The target is the sulfurtransferase complex subunit TusB from Halomonas.

Target sequence: MILHILNRAPASGPVASQALMAMKDEDTLLLIEDAVLAIMFPDWEGWQQLEGRIYLLEEDVRARGLENAVNHDACCCINVDAFVDLTERATQSVSWF

Starting nanobody, numbered sequentially along the chain: QVQLQESGGGLVQAGGSLRLSCAASGSTVDDQPFGWYRQAPGKLRELVAAIIDGDSIYYADSVKGRFTISRDNAKNTVYLQMNSLKAEDTAVYYCNALVREGPRPKFYWGQGTQVTVSS

The two are predicted to dock like this:
Amino acid sequence: MILHILNRAPASGPVASQALMAMKDEDTLLLIEDAVLAIMFPDWEGWQQLEGRIYLLEEDVRARGLENAVNHDACCCINVDAFVDLTERATQSVSWF
Amino acid sequence: QVQLQESGGGLVQAGGSLRLSCAASGSTVDDQPFGWYRQAPGKLRELVAAIIDGDSIYYADSVKGRFTISRDNAKNTVYLQMNSLKAEDTAVYYCNALVREGPRPKFYWGQGTQVTVSS
């Protein structure tokens, strides 16, 4: 399982699409910083492609006032401790900035 | 139930300005995220600007410095001021409210307003 980390919103250049193209079925995606704005992109292909394999860093969600907008059926908010655990369980982490 | 009505679209020359309005009912504009989206023919709908929290505003790179999102809580209305319009801004513009109803958030869309920029 490779952990992919993305900090760009879906409409901010090609980086989000590049991450999706590189991911395998067992890989997971963590959204940090402005990437948590994916919540405001209901048509983003990542929601269907990665159903159940998307994490949001809760500090970044809270900083942007998005706590009440999270669809917990589609993704999971995690804190820093859970992020560290995820990186320890992954065979590799790849950052998409 | 939330209802959104866009207005203010039309035909404008490149370099011109338009102000879009999104009147909301069934919810207030001051307590949930609002976004302006646009969709050109044959393209996916893209987020143009959003007011998320009182201090958190997002703009797409293609419109930064030209477009301004705002809200008027007394009128329960969200605005998009569009300046220095370009032909590539031609699209149907939708407003959207993201409202938590029970355990899940739900997107409410307006019907859209056409913006056409002539060169």

Every structure and binding outcome here comes from computation rather than measurement.

## Step 1: Ile52Met

The nanobody's Ile52, in CDR2, rests against the target's Gly65 and Leu66. Of the two, the starting design and the Ile52Met variant, the predicted better binder is the variant, by a wide margin.

Met52 keeps Leu66 and reaches the target's Leu37, perhaps because an unbranched, flexible chain fits between these leucines. The binder's Ser56 gains a hydrogen bond to the target's Ala63 backbone, while its Arg100 stops leaning on Asn68. This variant becomes the running best.

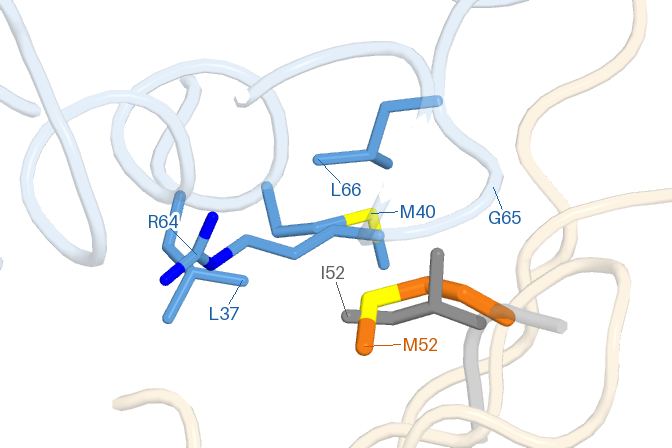
Ile52Met, with the old side chain gray, the new one orange, and target residues including Leu37, Gly65 and Leu66 blue. These views use one predicted model apiece and draw its polar contacts as dashes; the description keeps to bonds found in a majority of the models.

## Step 2: Met52Leu

Met52, lying against the target's Leu37 and Leu66, now becomes leucine. According to the prediction, the Met52Leu variant binds far worse than the running best.

Leu52 trades Leu37 for Met40, and the binder's Ser56 loses its contacts with Ala63 and Arg64. Both branched residues trail methionine, suggesting that shape matters as well as hydrophobicity. Met52 stays.

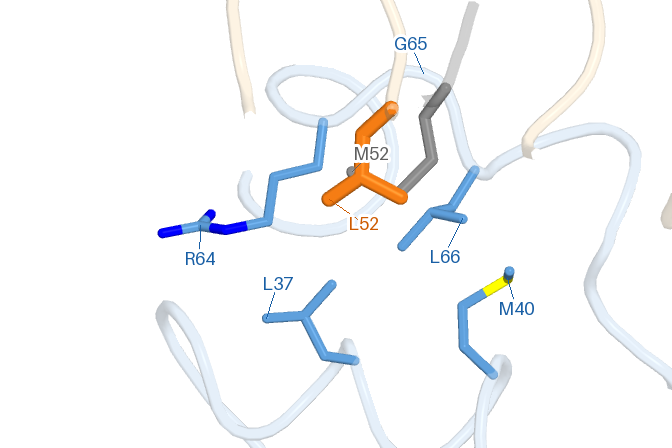
Met52Leu beside the target's Leu37, Met40 and Leu66.

## Step 3: Pro105Tyr

In CDR3, Pro105 nestles against the target's Ala69, Val70 and Asn71. Per the model, Pro105Tyr probably lowers affinity sharply.

The variant cannot be placed reliably on the target, so there are no new contacts to read. Tyrosine may be too bulky, or the loop may need proline's rigidity. Proline is kept.

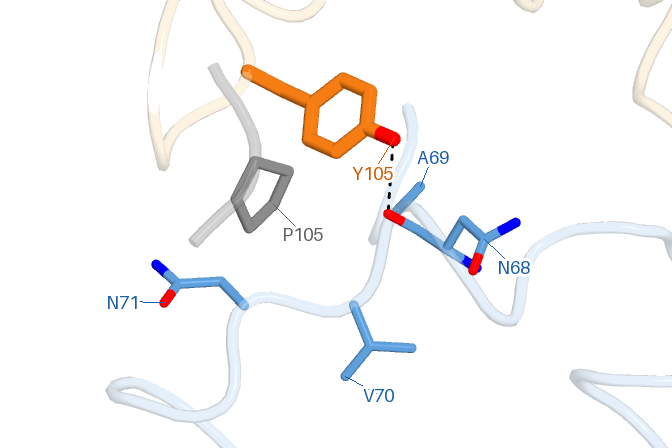
Pro105Tyr near target residues Asn68 to Asn71.

## Step 4: Gly35Ser

Gly35, in CDR1, only grazes the target's Met40. With Gly35Ser, the nanobody is predicted to be a much worse binder than the running best.

Serine also just brushes Met40. The binder's Tyr37, Met52 and Leu98 gain contacts with Phe41, Arg64 and Ile39 respectively, but Ser56 loses its bond to Ala63. Even a small side chain may nudge the binding face out of register. Glycine stays.

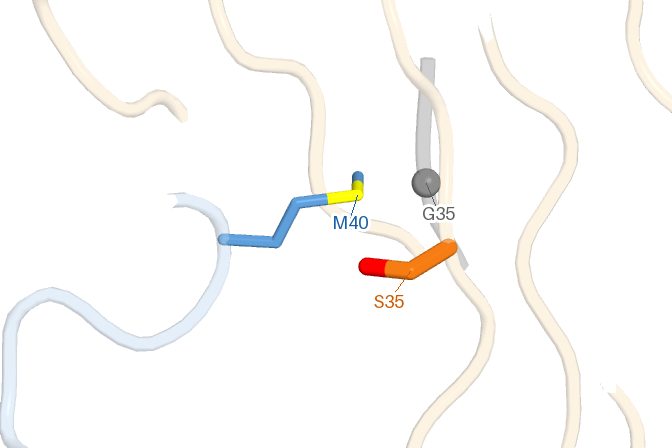
Gly35Ser next to the target's Met40.

## Step 5: Asp53Phe

Asp53, in CDR2, sits against the target's Gly65. The Asp53Phe variant's modelled grip is looser than before.

Phenylalanine touches the same glycine and finds nothing more. A large nonpolar ring probably has little to bury itself against here, and the change is dropped.

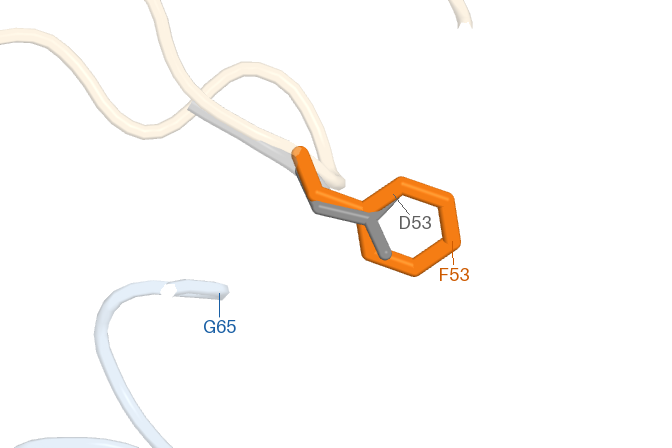
Asp53Phe beside the target's Gly65.

## Step 6: Phe34Thr

The binder's Phe34, in CDR1, has only a glancing contact with the target's Met40. Between the running best and the Phe34Thr variant, neither is clearly the better predicted binder.

Threonine is just as marginal a neighbor, which suggests this side chain contributes little directly to the interface. Phe34 is retained.

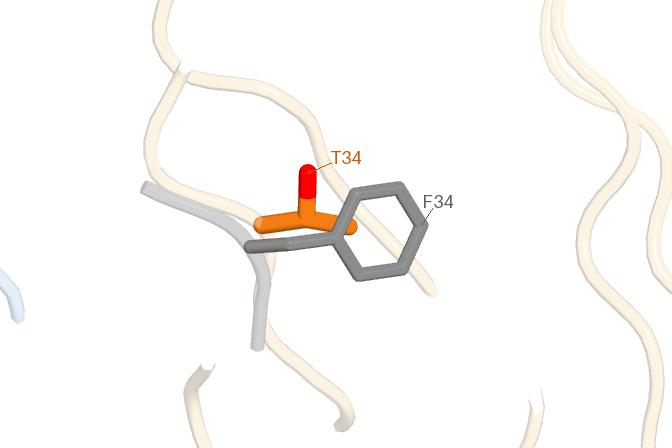
Phe34Thr, with no target residue close enough to be drawn.

## Step 7: Phe107His

Phe107, in CDR3, lies against the target's Met40 and Pro42. The prediction has the Phe107His variant binding better than the running best.

Histidine keeps Pro42 and gives up Met40, so the contacts alone do not explain the gain. A smaller, more polar ring may simply sit more comfortably here. His107 joins Met52 in the running best.

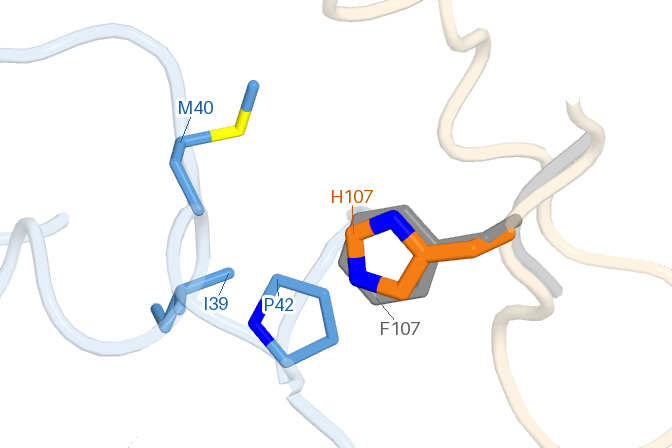
Phe107His near the target's Ile39, Met40 and Pro42.

## Step 8: Pro105Gln

This step puts glutamine in place of the binder's Pro105, which touches the target's Ala69, Val70 and Asn71. Per the model, Pro105Gln probably causes a large drop in affinity.

Gln105 reaches only Ala69, and the binder's Arg100 loses its hydrogen bond to the Val70 backbone. Since a slimmer, flexible residue fares badly too, bulk is unlikely to be the whole story: proline may hold CDR3 in shape. It stays.

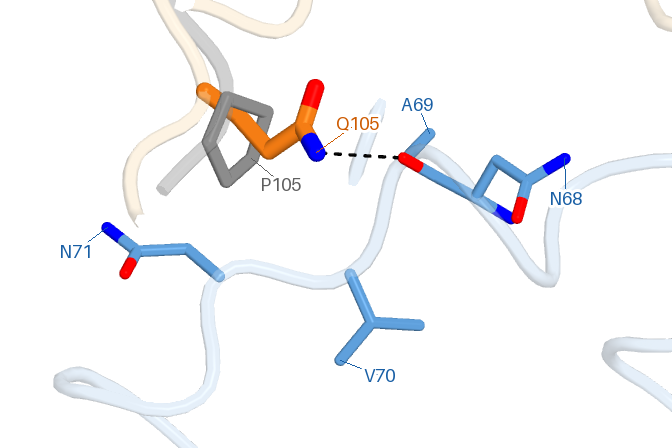
Pro105Gln alongside the target's Ala69, Val70 and Asn71.

## Step 9: Arg104Asn

Arg104, in CDR3, forms a salt bridge with the target's Asp73. The Arg104Asn variant is computed to be about as good a binder as the running best.

Asparagine hydrogen-bonds to Asp73 and the His72 backbone and touches Asn71. These neutral interactions seem to make up for the lost charge pair. With no clear gain, Arg104 remains.

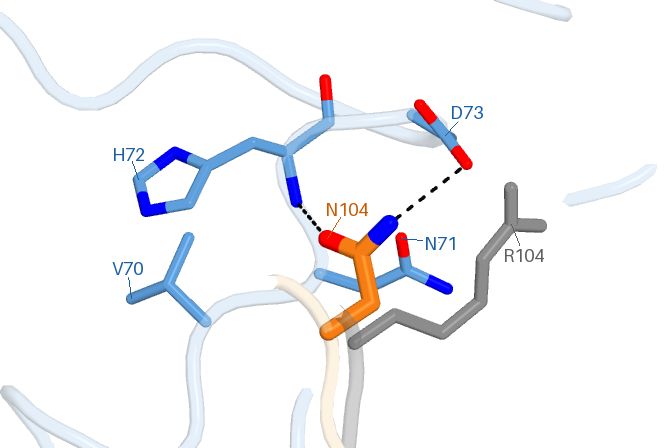
Arg104Asn near the target's Asn71, His72 and Asp73.

## Step 10: Arg100Ile

Arg100, in CDR3, hydrogen-bonds to the backbone of the target's Asn68 and Val70. With Arg100Ile, the predicted grip is looser than before.

Isoleucine lies against Asn68 and Ala69, but its side chain cannot donate hydrogen bonds. The binder's His107 picks up a bond to the Ile39 backbone and contact with Met40, apparently too little to compensate. Arginine stays.

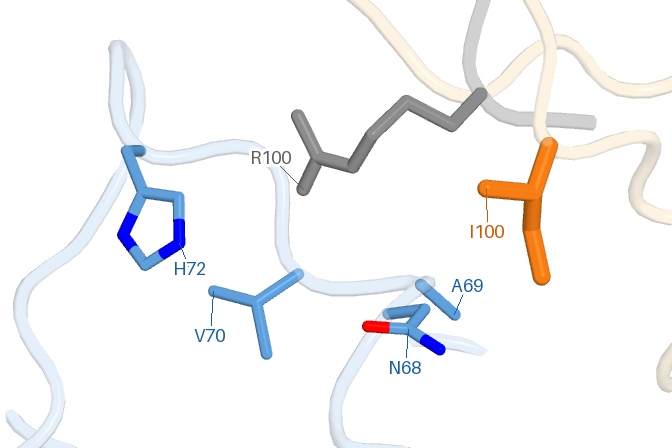
Arg100Ile beside the target's Asn68, Ala69 and Val70.

## Step 11: Pro105Tyr with His107 in place

Tyrosine again replaces the proline that meets the target's Ala69, Val70 and Asn71, this time in a binder carrying His107. Of the two, the running best is by far the better predicted binder.

Tyr105 touches Asn68 and Ala69 and forms hydrogen bonds with Asn68 and Asn71, while His107 gains Ile39 and Met40. However, Arg100 loses both its bonds to the target backbone. As with glutamine, replacing proline seems to unsettle that neighbor, and the change is discarded.

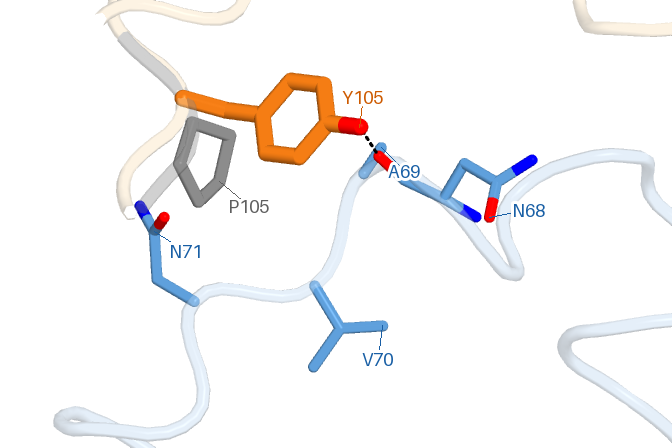
Pro105Tyr with the target's Asn68, Ala69, Val70 and Asn71.

## Step 12: Arg100Met

Methionine now replaces the binder's Arg100, which bonds to the target backbone at Asn68 and Val70. According to the prediction, Arg100Met binds worse than the running best.

Met100 touches only Ala69. A long, flexible chain is not enough, which points to arginine's hydrogen-bonding tip as the useful part. Arg100 is kept.

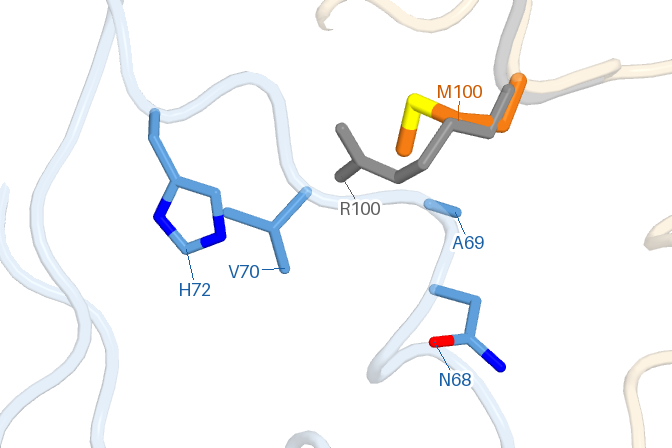
Arg100Met near the target's Asn68, Ala69 and Val70.

## Step 13: Arg100Tyr, Pro105Tyr and His107Leu

These CDR3 changes replace the arginine bonded to the target's Asn68 and Val70, the proline against Ala69 through Asn71, and the histidine on Pro42. Together, per the model, they probably cut affinity steeply.

No dependable binding arrangement emerges. The blame cannot be divided, although Pro105Tyr alone already brings a large predicted loss. None is carried forward.

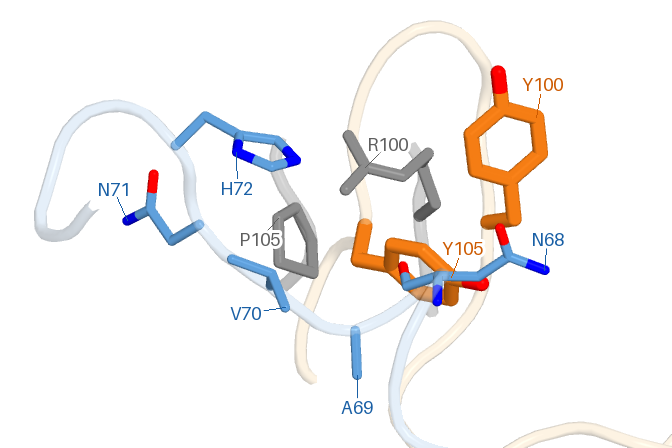
Arg100Tyr and Pro105Tyr, laid onto the earlier design's pose near target residues Asn68 to His72.

## Step 14: Leu98Asn

Leu98, in CDR3, rests on the target's Ala69. The Leu98Asn variant is predicted to be a worse binder than the running best.

Asparagine still touches Ala69, but its polar amide is probably a poorer partner for alanine's methyl group. Leucine stays.

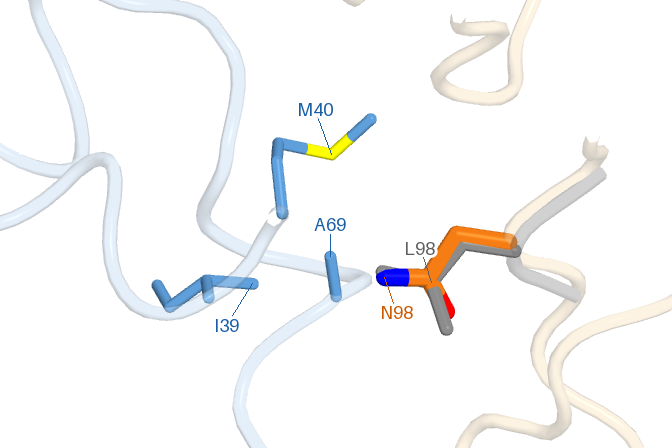
Leu98Asn near the target's Ile39, Met40 and Ala69.

## Step 15: Pro33Glu, Phe34Ile and Arg100Lys

In CDR1, Pro33 presses against the target's Met40 and Phe34 skims it, while CDR3's Arg100 bonds to the Asn68 and Val70 backbone. With all three changed, the modelled grip is far looser than before.

Glu33 touches Met40 and Ala69, Ile34 has no consistent contact, and Lys100 merely brushes Asn68. The binder's Met52 also loses a contact with Gly65. A charge beside nonpolar residues and the missing arginine bonds are both plausible costs, but neither is isolated. The set is dropped.

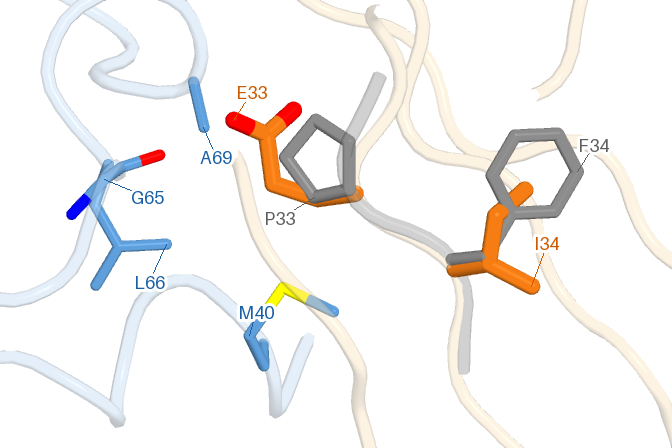
Pro33Glu and Phe34Ile, with the target's Met40, Gly65, Leu66 and Ala69.

## Step 16: Asp53Ser, Val99Ile and Arg104Lys

The binder's Asp53 touches the target's Gly65 and shares a backbone-to-backbone hydrogen bond with it. Val99, in CDR3, has no lasting contact, and Arg104 pairs with Asp73. Between this triple variant and the running best, the better predicted binder is the variant.

Ser53 preserves the Gly65 interactions, Ile99 stays clear of the target, and Lys104 keeps the salt bridge. The binder's Arg100 adds a hydrogen bond to Asn68, which may help, though no single change can take the credit. All three enter the running best.

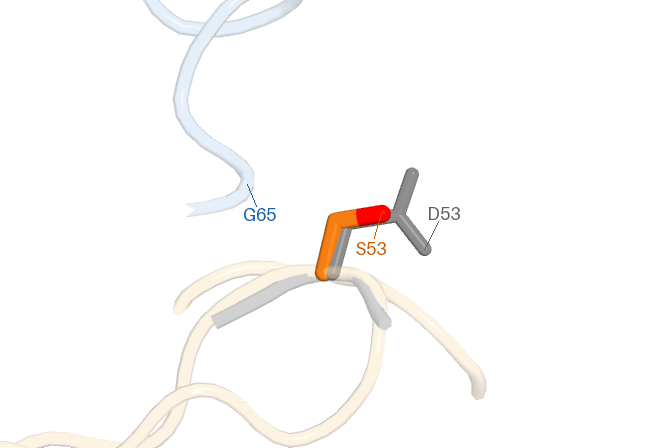
Asp53Ser beside the target's Gly65.

## Step 17: Leu98Trp

Tryptophan replaces the binder's Leu98, which lies against the target's Ala69. According to the prediction, Leu98Trp binds far worse than the running best.

Trp98 touches Ile39 and Met40 as well as Ala69, but Arg100 loses its newly gained bond to Asn68. The large ring may crowd the interface despite touching more of it. Leucine remains.

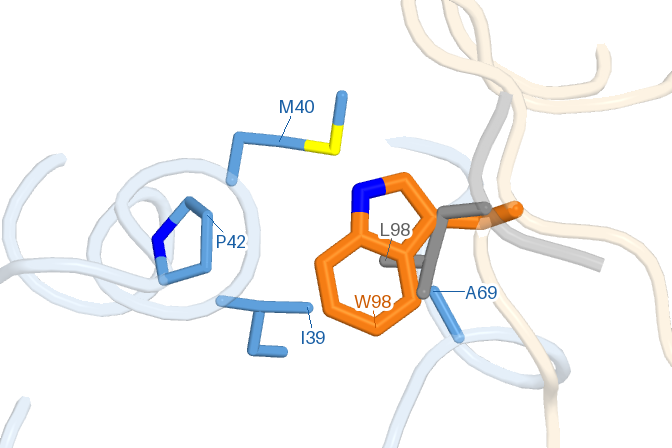
Leu98Trp near the target's Ile39, Met40, Pro42 and Ala69.

## What this target wants from a binder

The best design overall comes from step 16 and carries Ile52Met, Asp53Ser, Val99Ile, Arg104Lys and Phe107His. It is predicted to bind far better than the start, with a confidently modelled interface.

Final sequence: QVQLQESGGGLVQAGGSLRLSCAASGSTVDDQPFGWYRQAPGKLRELVAAIMSGDSIYYADSVKGRFTISRDNAKNTVYLQMNSLKAEDTAVYYCNALIREGPKPKHYWGQGTQVTVSS

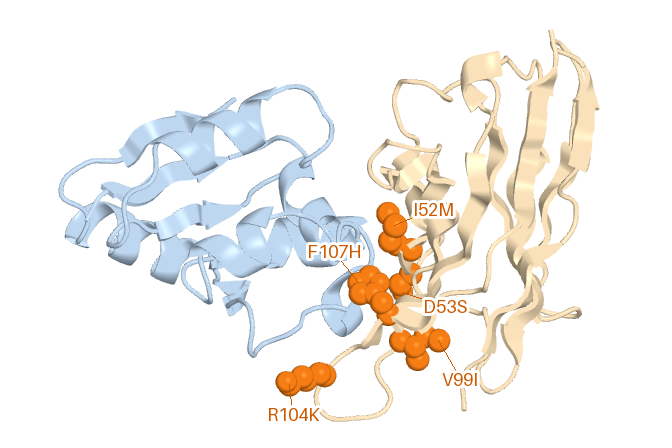
The final complex, with the target pale blue, the binder pale orange, and side chains that differ from the start as orange spheres.

The predictions favor a binder that covers two stretches of TusB, Leu37 to Asp43 and Arg64 to Asp73. On the first, the binder's Pro33 and Tyr37 meet Met40, Leu47 meets Phe41, Tyr58 meets Leu37, and Arg45 forms a salt bridge with Asp43. Histidine at 107, against Pro42, is preferred to phenylalanine.

On the second stretch, they favor unbranched methionine at binder position 52 against Gly65 and Leu66, a small polar residue at 53, and a medium-sized nonpolar one at 98 on Ala69. Arg100 supplies hydrogen bonds to the target backbone, and Pro105 appears to support them. Position 104 is more forgiving, reaching Asp73 through either a positive charge or a neutral hydrogen bond.

The predictions argue against branched chains at 52, large rings at 53 or 98, a polar amide at 98, even a serine in place of Gly35, and replacing Arg100 or Pro105. Extra contacts repeatedly fail to help when they come at the expense of existing hydrogen bonds.